Sequence changes in an 88-residue minibinder against a Pseudomonas relaxosome component

The target was a relaxosome component from the Pseudomonas syringae group, possibly one domain of a longer protein. Relaxosomes are the protein-DNA assemblies that prepare a plasmid for transfer between bacteria.

Target sequence: MKNADTSGKKVHIIRFRLTQDEMAQFDDMIKRAGCSVSDFFRKLILNQLPVFREFTGFKRRIVFIVNKAGNNISQLAYIAKAASDRGIITDSVRDKWYETLMVIESILLAGIDHAD

The binder was a minibinder of 88 residues, built from three helices joined by loops.

Starting binder sequence: SDEDEEEIVVALEDEGEVMKKVIKRIEKYYNQALLVLELLEELDDDDDEELEKLIKKSKAIIKKYLKLLRAAIKELEDDDDDDDDDDD

Predicted structure:
Amino acid sequence: MKNADTSGKKVHIIRFRLTQDEMAQFDDMIKRAGCSVSDFFRKLILNQLPVFREFTGFKRRIVFIVNKAGNNISQLAYIAKAASDRGIITDSVRDKWYETLMVIESILLAGIDHAD
Amino acid sequence: SDEDEEEIVVALEDEGEVMKKVIKRIEKYYNQALLVLELLEELDDDDDEELEKLIKKSKAIIKKYLKLLRAAIKELEDDDDDDDDDDD
């Protein structure tokens, strides 16, 4: 049995159709991912926070920022942990830290413009 | 020729399970941001002016991000009194 631990027993099936042109946008990514078409789209759907119609501009801004900045926060955590374990910060680590931080700041600022 | 669309079938968890995974993803980023703040305290005693500026700026940006993540968790997880704010 290959279920993903769905003991809640409320599994929904979604069916949709893509034209060959629409599907072609994903062909290379699915090949590189090495998984089934269904698993690819399941992962794609679950890796984005949804934007619901009733969300206000503030909530849309939050979702945009989280979707865009999450990897950058993860990278800062990795850099900070490595620096803490060594007890020093070299100049190259400071430069990388600063670059990553500036990307996060840019995303925060862009969230103001994108949320509407 | 484009005679057929491809039918894609995706099995999804119910809406409640999707929202739990969404919240869990936000909590992951929240915890990573908290880890950054905690580690900044360990890095802060260098007597290095440029490092102090970097740490100060880092704290400001990370705290702003944490505030937004807390707001996201609150809006997505539970709708007691705050749910009325969504109606406009």

The site was mostly helical and largely nonpolar. Target residues Phe58, Ile62, Val66, Ile73 and Ala77 lined one stretch, and Trp97, Tyr98, Leu101 and Leu108 another, with Lys59, Arg94 and Glu105 adding charge. In the starting design, binder helices 2 and 3 lay across these surfaces, while the first helix also ran beside target residues 12 to 19, largely through backbone hydrogen bonds. Both the structures and the verdicts reported here were computed, and none was measured in the laboratory. Each step was compared with the running best, the most favorable design found up to that point.

The first step combined three swaps on the binder: Leu12Tyr, Gln32Asp and Ser58Leu. Leu12 shared a backbone-to-backbone hydrogen bond with target His12 and lay against Ile14. Gln32 hydrogen-bonded to Ser74, and Ser58 hydrogen-bonded to Trp97 while resting on Leu101. The set was computed to be strongly unfavorable, and the starting design remained the running best. No dependable arrangement was predicted, so there were no new contacts to read. One possible factor is that Leu58 could not replace the hydrogen bond to Trp97, but the three swaps were not separated.

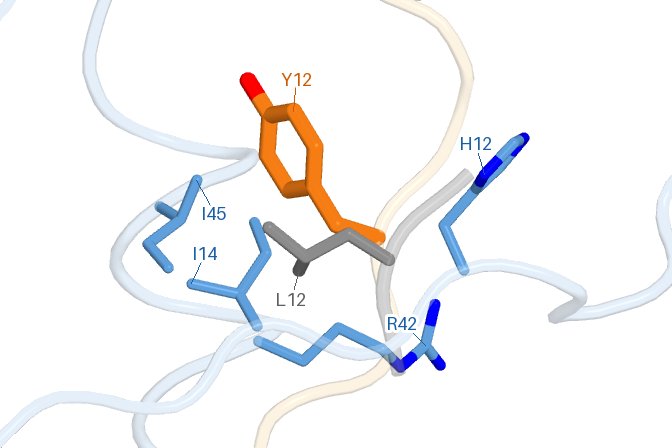
Close-up of Leu12Tyr with target residues His12, Ile14, Arg42 and Ile45; the old side chain is gray, the new one orange and the target's residues blue. These views use one predicted model apiece and draw its polar contacts as dashes; only those that persist from model to model count as bonds in the text.

The second step paired Val18His with Arg25Tyr, both on binder helix 2. Val18 only grazed target Leu46, and Arg25 lay along Asn47. The calculation disfavored the pair by a wide margin, and neither swap was kept. Again the predicted complex was too uncertain to show what His18 or Tyr25 would touch. Arg25Tyr removed a positive charge, but the contacts do not establish that this caused the result.

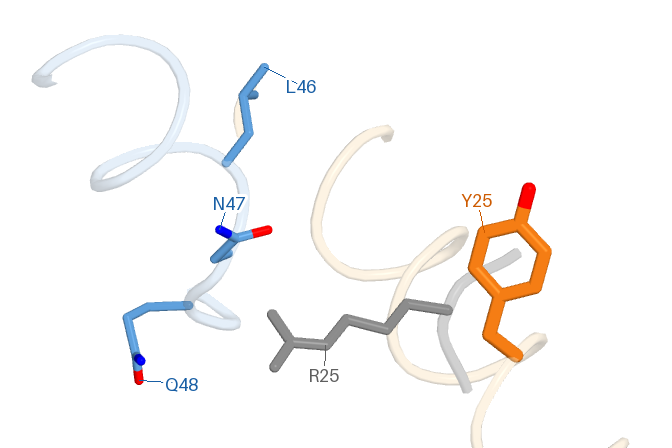
Close-up of Arg25Tyr laid onto the earlier design's pose, with target residues Leu46, Asn47 and Gln48.

The third step brought together Glu6Asp, Leu54Ile and Ala71Lys. Glu6 made a backbone-to-backbone hydrogen bond with target Leu18, Leu54 on helix 3 sat against Trp97 and Tyr98, and Ala71 rested on Phe58. The combination was predicted to be deleterious, so the starting design stood. With no reliable pose for the variant, its contacts could not be compared. Placing a charged lysine where alanine had met an aromatic ring may have contributed, though the other two swaps could have as well.

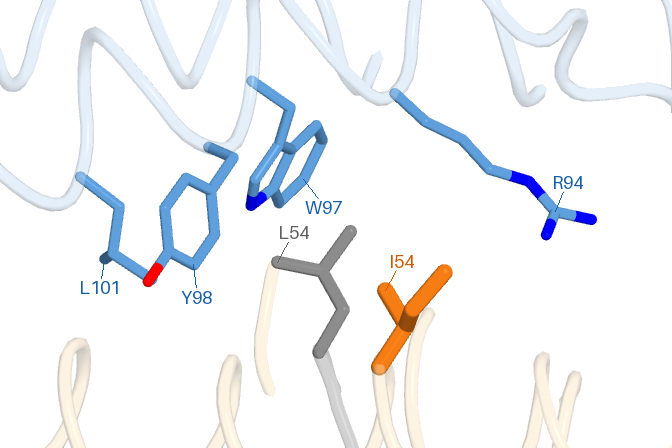
Close-up of Leu54Ile laid onto the earlier design's pose, with target residues Arg94, Trp97, Tyr98 and Leu101.

The fourth step joined Tyr29Gln, Val36Ile and Glu75Arg. Tyr29 lay against target Val66 and Gly70, Val36 filled space beside Leu76 and Ala77, and Glu75 formed a salt bridge with Lys59. This set was computed to be favorable, and all three swaps were carried forward. The Gln29 side chain hydrogen-bonded to the backbone of Val66, Ile36 kept its predecessor's contacts, and Arg75 moved onto Phe58, giving up the salt bridge. The amide of Gln29 could satisfy exposed backbone in a way the tyrosine had not, which is a plausible reason for the gain, but no swap was tested alone.

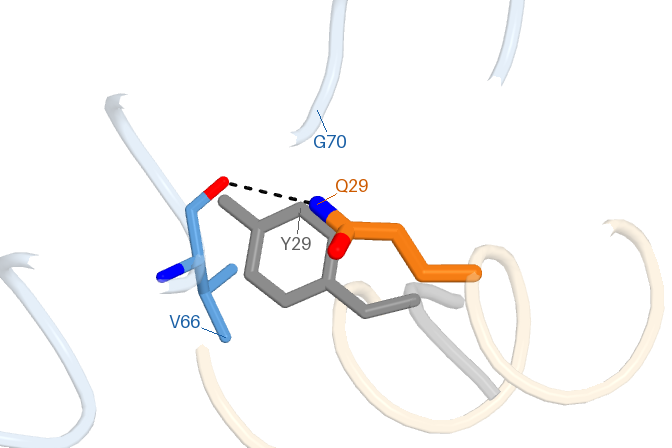
Close-up of Tyr29Gln, with the old binder laid onto the new pose and target residues Val66 and Gly70.

The fifth step made two swaps on helix 3, Ser58Thr and Ala71Ile. Ser58 still hydrogen-bonded to Trp97 and touched Leu101, whereas Ala71 no longer had a steady contact with the target. The modelled interaction got stronger, and both swaps entered the running best. Thr58 preserved the hydrogen bond and the contact with Leu101; Ile71 had no lasting target contact of its own. The binder shifted somewhat, bringing Glu15 against target Phe55. Threonine keeps serine's hydroxyl and adds a methyl group, which probably suits this mixed polar and nonpolar spot, but the contacts do not settle how much either swap contributed.

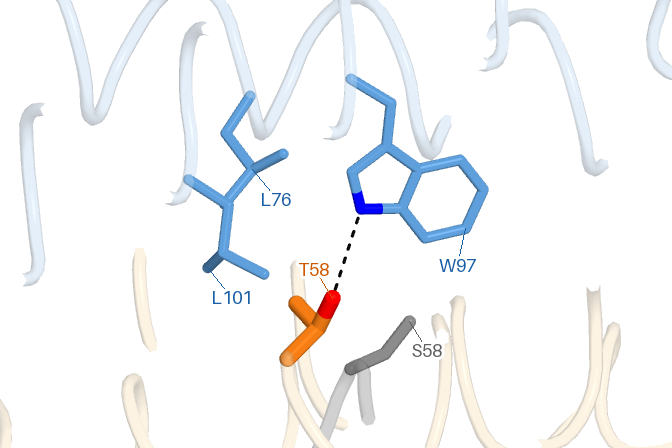
Close-up of Ser58Thr, with the old binder laid onto the new pose and target residues Leu76, Trp97 and Leu101.

The sixth step tried Glu7Asp, Glu13Gln and Asp81Glu. Glu7 and Asp81 had no steady target contact, and Glu13 made only slight contact with Phe52. The set was predicted to be neutral, and the running best was left unchanged. All three new residues behaved like the old ones, although Ile8 lost its contact with target Phe16. The likely reason for so little change is that these positions did little at the interface.

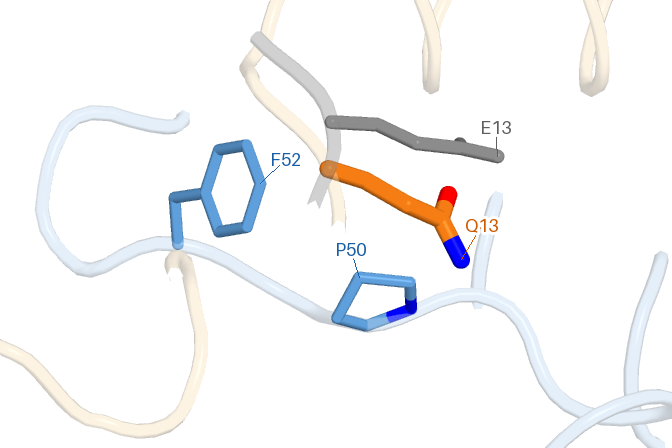
Close-up of Glu13Gln with target residues Pro50 and Phe52.

The seventh step put Gln32Thr, Leu54Glu and Arg75Glu together. Gln32 touched Ile73 and hydrogen-bonded to Ser74, Leu54 sat on Trp97 and Tyr98, and Arg75 lay against Phe58. The calculation disfavored this combination heavily, and none of it was kept. Thr32 retained Ile73 but lost Ser74, and Glu54 had only faint contact with Tyr98 and Leu101. Glu75 did regain a salt bridge with Lys59, yet the binder moved, and Glu15 lost both Phe55 and its own salt bridge with Lys59. A charged side chain at position 54, facing aromatic and nonpolar residues, is one reasonable explanation.

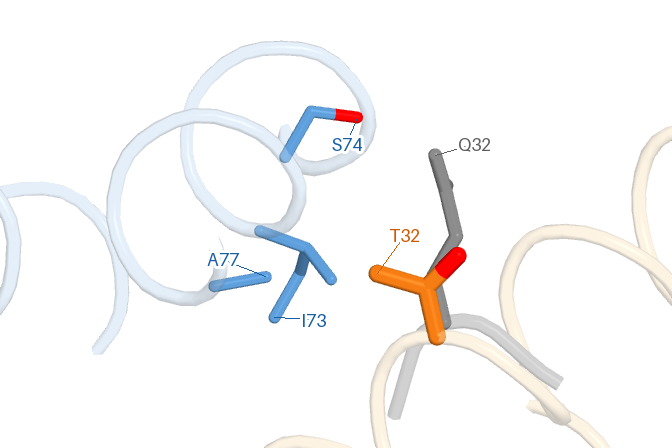
Close-up of Gln32Thr, with the old binder laid onto the new pose and target residues Ile73, Ser74 and Ala77.

The eighth step tested Leu39Arg with Ala72Val. Leu39 lay across Ala80 and Lys81, and Ala72 touched Ile62. The pair was computed to be highly unfavorable, so Leu39 and Ala72 stayed. Arg39 kept Ala80 but lost Lys81, while Val72 still met Ile62. The binder shifted here too, with Glu15 leaving Phe55 and Lys59 and Val18 leaving Phe52. Arginine brought a positive charge near Lys81, which may have weighed against it.

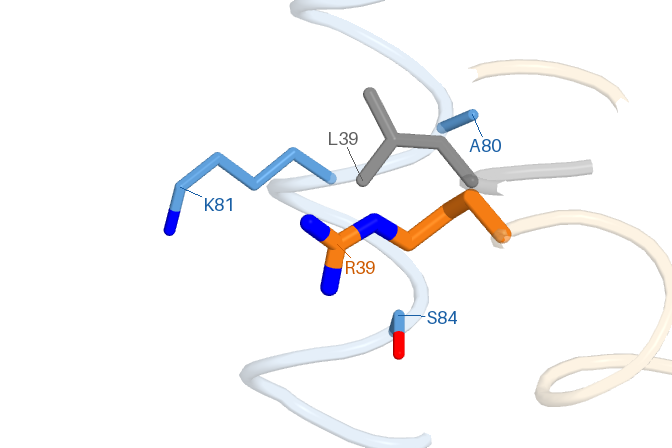
Close-up of Leu39Arg, with the old binder laid onto the new pose and target residues Ala80, Lys81 and Ser84.

The ninth step combined Ala72Lys and Leu76Met. Ala72 rested on Ile62, and Leu76 on Phe58. The modelled interaction got weaker, and the pair was dropped. Lys72 reached both Phe58 and Ile62, but Met76 had no steady target contact, and the shifted binder lost Glu15's contacts with Phe55 and Lys59. The loss of nonpolar contact at position 76 fits the result, though it cannot be separated from the added charge at 72.

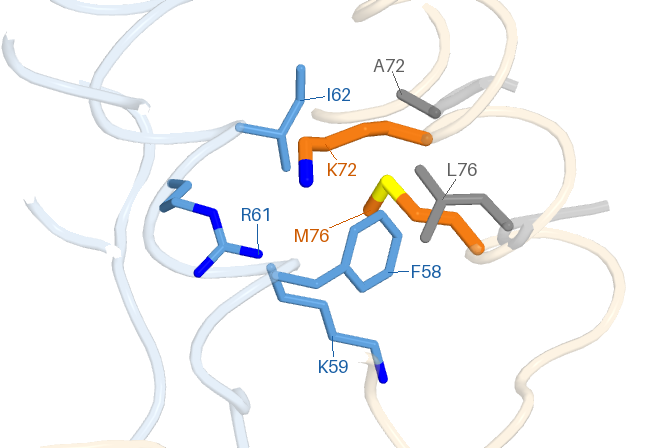
Close-up of Ala72Lys and Leu76Met with target residues Phe58, Lys59, Arg61 and Ile62.

The tenth step grouped Glu15Asn, Leu51Ile and Leu54Met. Glu15 touched Phe55 and paired with Lys59, but sat close to the like-charged Glu54 of the target. Leu51 met Ile89 and Trp97, and the binder's Leu54 lay on Trp97 and Tyr98. The group was favored by the calculation, and all three swaps were adopted. Asn15 contacted Phe52 and Phe55 without the salt bridge, Ile51 touched Ile89 and Arg94 only lightly, and Met54 kept both aromatic residues while adding Leu101. The long, flexible, nonpolar side chain of methionine probably suits that surface, but the benefit belongs to the group as tested.

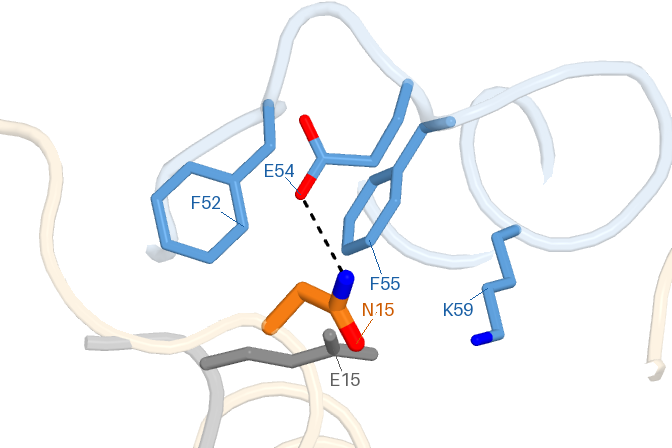
Close-up of Glu15Asn with target residues Phe52, Glu54, Phe55 and Lys59.

The eleventh step tried Arg25Met, Ala33Ile and Lys57His. The Arg25 side chain hydrogen-bonded to the backbone of Asn47 and lay against Leu49 and Val66. Ala33 made slight contact with Ile73, and Lys57 rested on Tyr98 and Leu101 while forming a salt bridge with Glu105. The set was predicted to be severely deleterious, and the running best held. No trustworthy pose emerged. Methionine cannot replace arginine's hydrogen bond or charge, which may be part of the reason, but the other swaps leave the cause open.

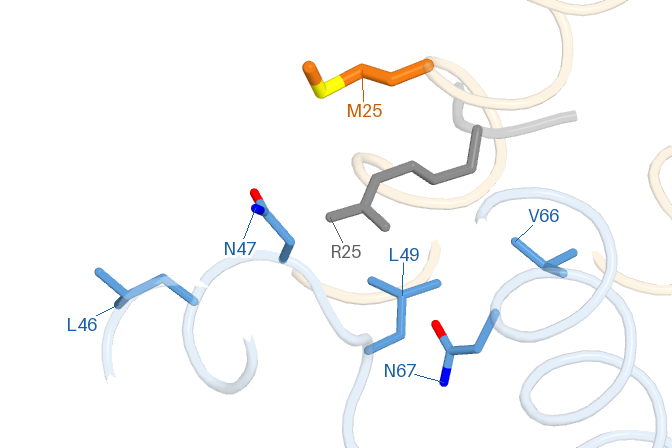
Close-up of Arg25Met laid onto the earlier design's pose, with target residues Leu46, Asn47, Leu49, Val66 and Asn67.

The twelfth step paired Met19Ile with Met54Ala. Met19 lay on Lys59, and Met54 spanned Trp97, Tyr98 and Leu101. By a large margin, this pair was computed to be unfavorable, and both methionines were retained. The prediction did not settle on a pose. Alanine is much smaller than methionine and would be expected to leave space beside the aromatic residues, although Met19Ile may have mattered too.

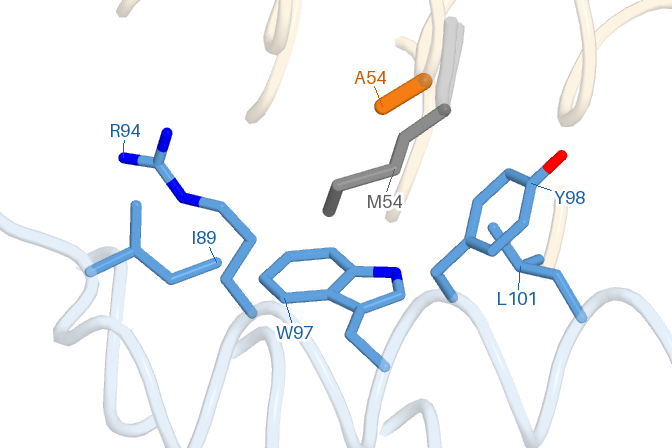
Close-up of Met54Ala laid onto the earlier design's pose, with target residues Ile89, Arg94, Trp97, Tyr98 and Leu101.

The thirteenth step joined Ala11Asn and Val18Ala. Ala11 had no steady contact, while Val18 touched Pro50, Phe52 and Phe55. The calculation disfavored the pair, and neither swap was carried on. Asn11 made only slight contact with His12 and Ser38, and Ala18 met Lys59 instead of its earlier partners. Arg25 exchanged its hydrogen bond to the Asn47 backbone for one to Asn67. The smaller side chain at position 18 plausibly gave up useful nonpolar contact.

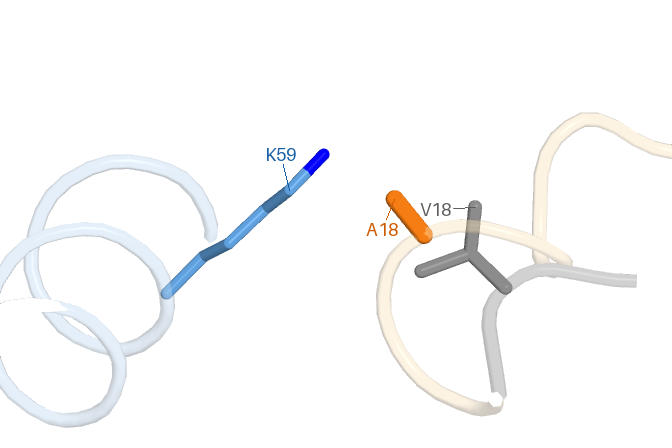
Close-up of Val18Ala, with the old binder laid onto the new pose and target residue Lys59.

The fourteenth step combined Leu39Val and Lys64Leu. Leu39 sat against Ala80 and Ser84. Lys64 lay along Leu108, Leu109 and Ile112 and formed a salt bridge with Glu105. The pair was predicted to be beneficial, and both swaps joined the running best. Val39 and Leu64 touched the same residues as before, but without the salt bridge. Leucine is a natural match for the nonpolar surroundings of position 64, which may have outweighed the lost charge pairing; the share due to Val39 is unknown.

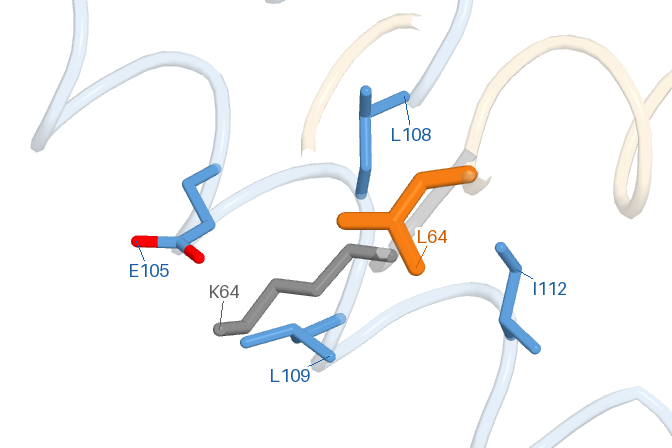
Close-up of Lys64Leu with target residues Glu105, Leu108, Leu109 and Ile112.

The fifteenth step brought in Gln32Arg, Met54Ala and Arg75Glu. Gln32 touched Ile73 and Ala77 and hydrogen-bonded to Ser74. Met54 covered Arg94, Trp97, Tyr98 and Leu101, and Arg75 lay on Phe58. The modelled interaction got much weaker, so all three swaps were set aside. Arg32 kept the hydrogen bond but lost Ile73, Ala54 retained only faint contact with Tyr98 and Leu101, and Glu75 stayed on Phe58. The lost side-chain bulk at position 54 is a likely contributor, not a proven sole cause.

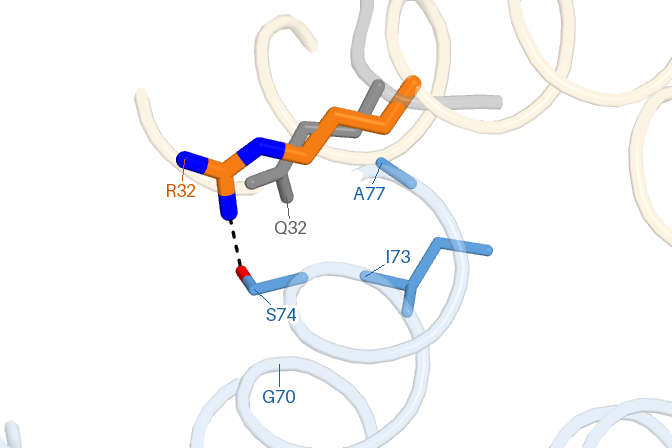
Close-up of Gln32Arg with target residues Gly70, Ile73, Ser74 and Ala77.

The sixteenth step tested Gln32Ile, Ile36Leu and Asp48Glu. Gln32 still bridged Ile73, Ala77 and Ser74; Ile36 touched Ile73, Leu76, Ala77 and Trp97; and Asp48 formed a salt bridge with Arg94. The calculation called the set neutral, and the running best did not change. Ile32 lost the hydrogen bond, Leu36 lost Ala77, and Glu48 had no steady contact. Asp45 took up a salt bridge with Arg94, which may have offset part of the loss.

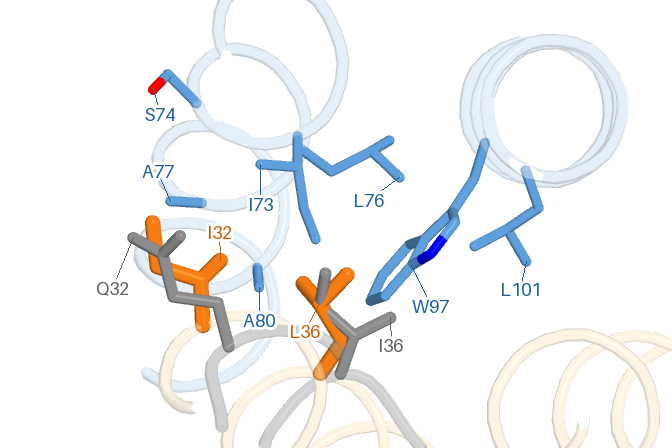
Close-up of Ile36Leu and Gln32Ile with target residues Ile73, Ser74, Leu76, Ala77, Ala80, Trp97 and Leu101.

The overall best was therefore the design from the fourteenth step. It was predicted to be far better than the start, with a confidently modelled interface, and it carried Glu15Asn, Tyr29Gln, Val36Ile, Leu39Val, Leu51Ile, Leu54Met, Ser58Thr, Lys64Leu, Ala71Ile and Glu75Arg.

Final binder sequence: SDEDEEEIVVALEDNGEVMKKVIKRIEKQYNQALLILEVLEELDDDDDEEIEKMIKKTKAIIKLYLKLLRIAIKRLEDDDDDDDDDDD

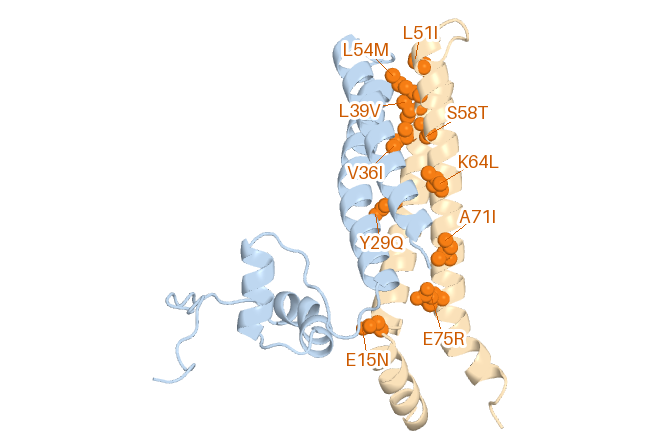
The whole final complex, with the target pale blue, the binder pale orange and the side chains that differ from the start shown as orange spheres.

Taken together, the predictions favor a binder that covers the target's nonpolar helices and places polar groups only where they have partners. Position 54 carried the clearest lesson: methionine, facing Trp97, Tyr98 and Leu101, appeared in a favorable set, whereas every set with isoleucine, glutamate or alanine there did worse. Position 64 suited leucine beside Leu108, Leu109 and Ile112, and position 36 suited a branched or similarly sized nonpolar residue. Position 18 appeared to need more bulk than alanine.

Among polar positions, Gln29 suited the exposed backbone at Val66 and Gly70, and Thr58 was compatible with both Trp97 and Leu101. Gln32 hydrogen-bonded to Ser74, but isoleucine was tolerated in a neutral set, so that bond did not look essential. Lys57 paired with Glu105, and Arg25 with Asn67; sets replacing either residue fared poorly. At position 75, arginine against Phe58 was favored over glutamate in the sets tried, even when glutamate recovered a salt bridge with Lys59.

The predictions advise against charge or small side chains at position 54, and caution against arginine at 39 near Lys81. Because every step changed several residues at once, these are preferences to test one swap at a time, not settled rules.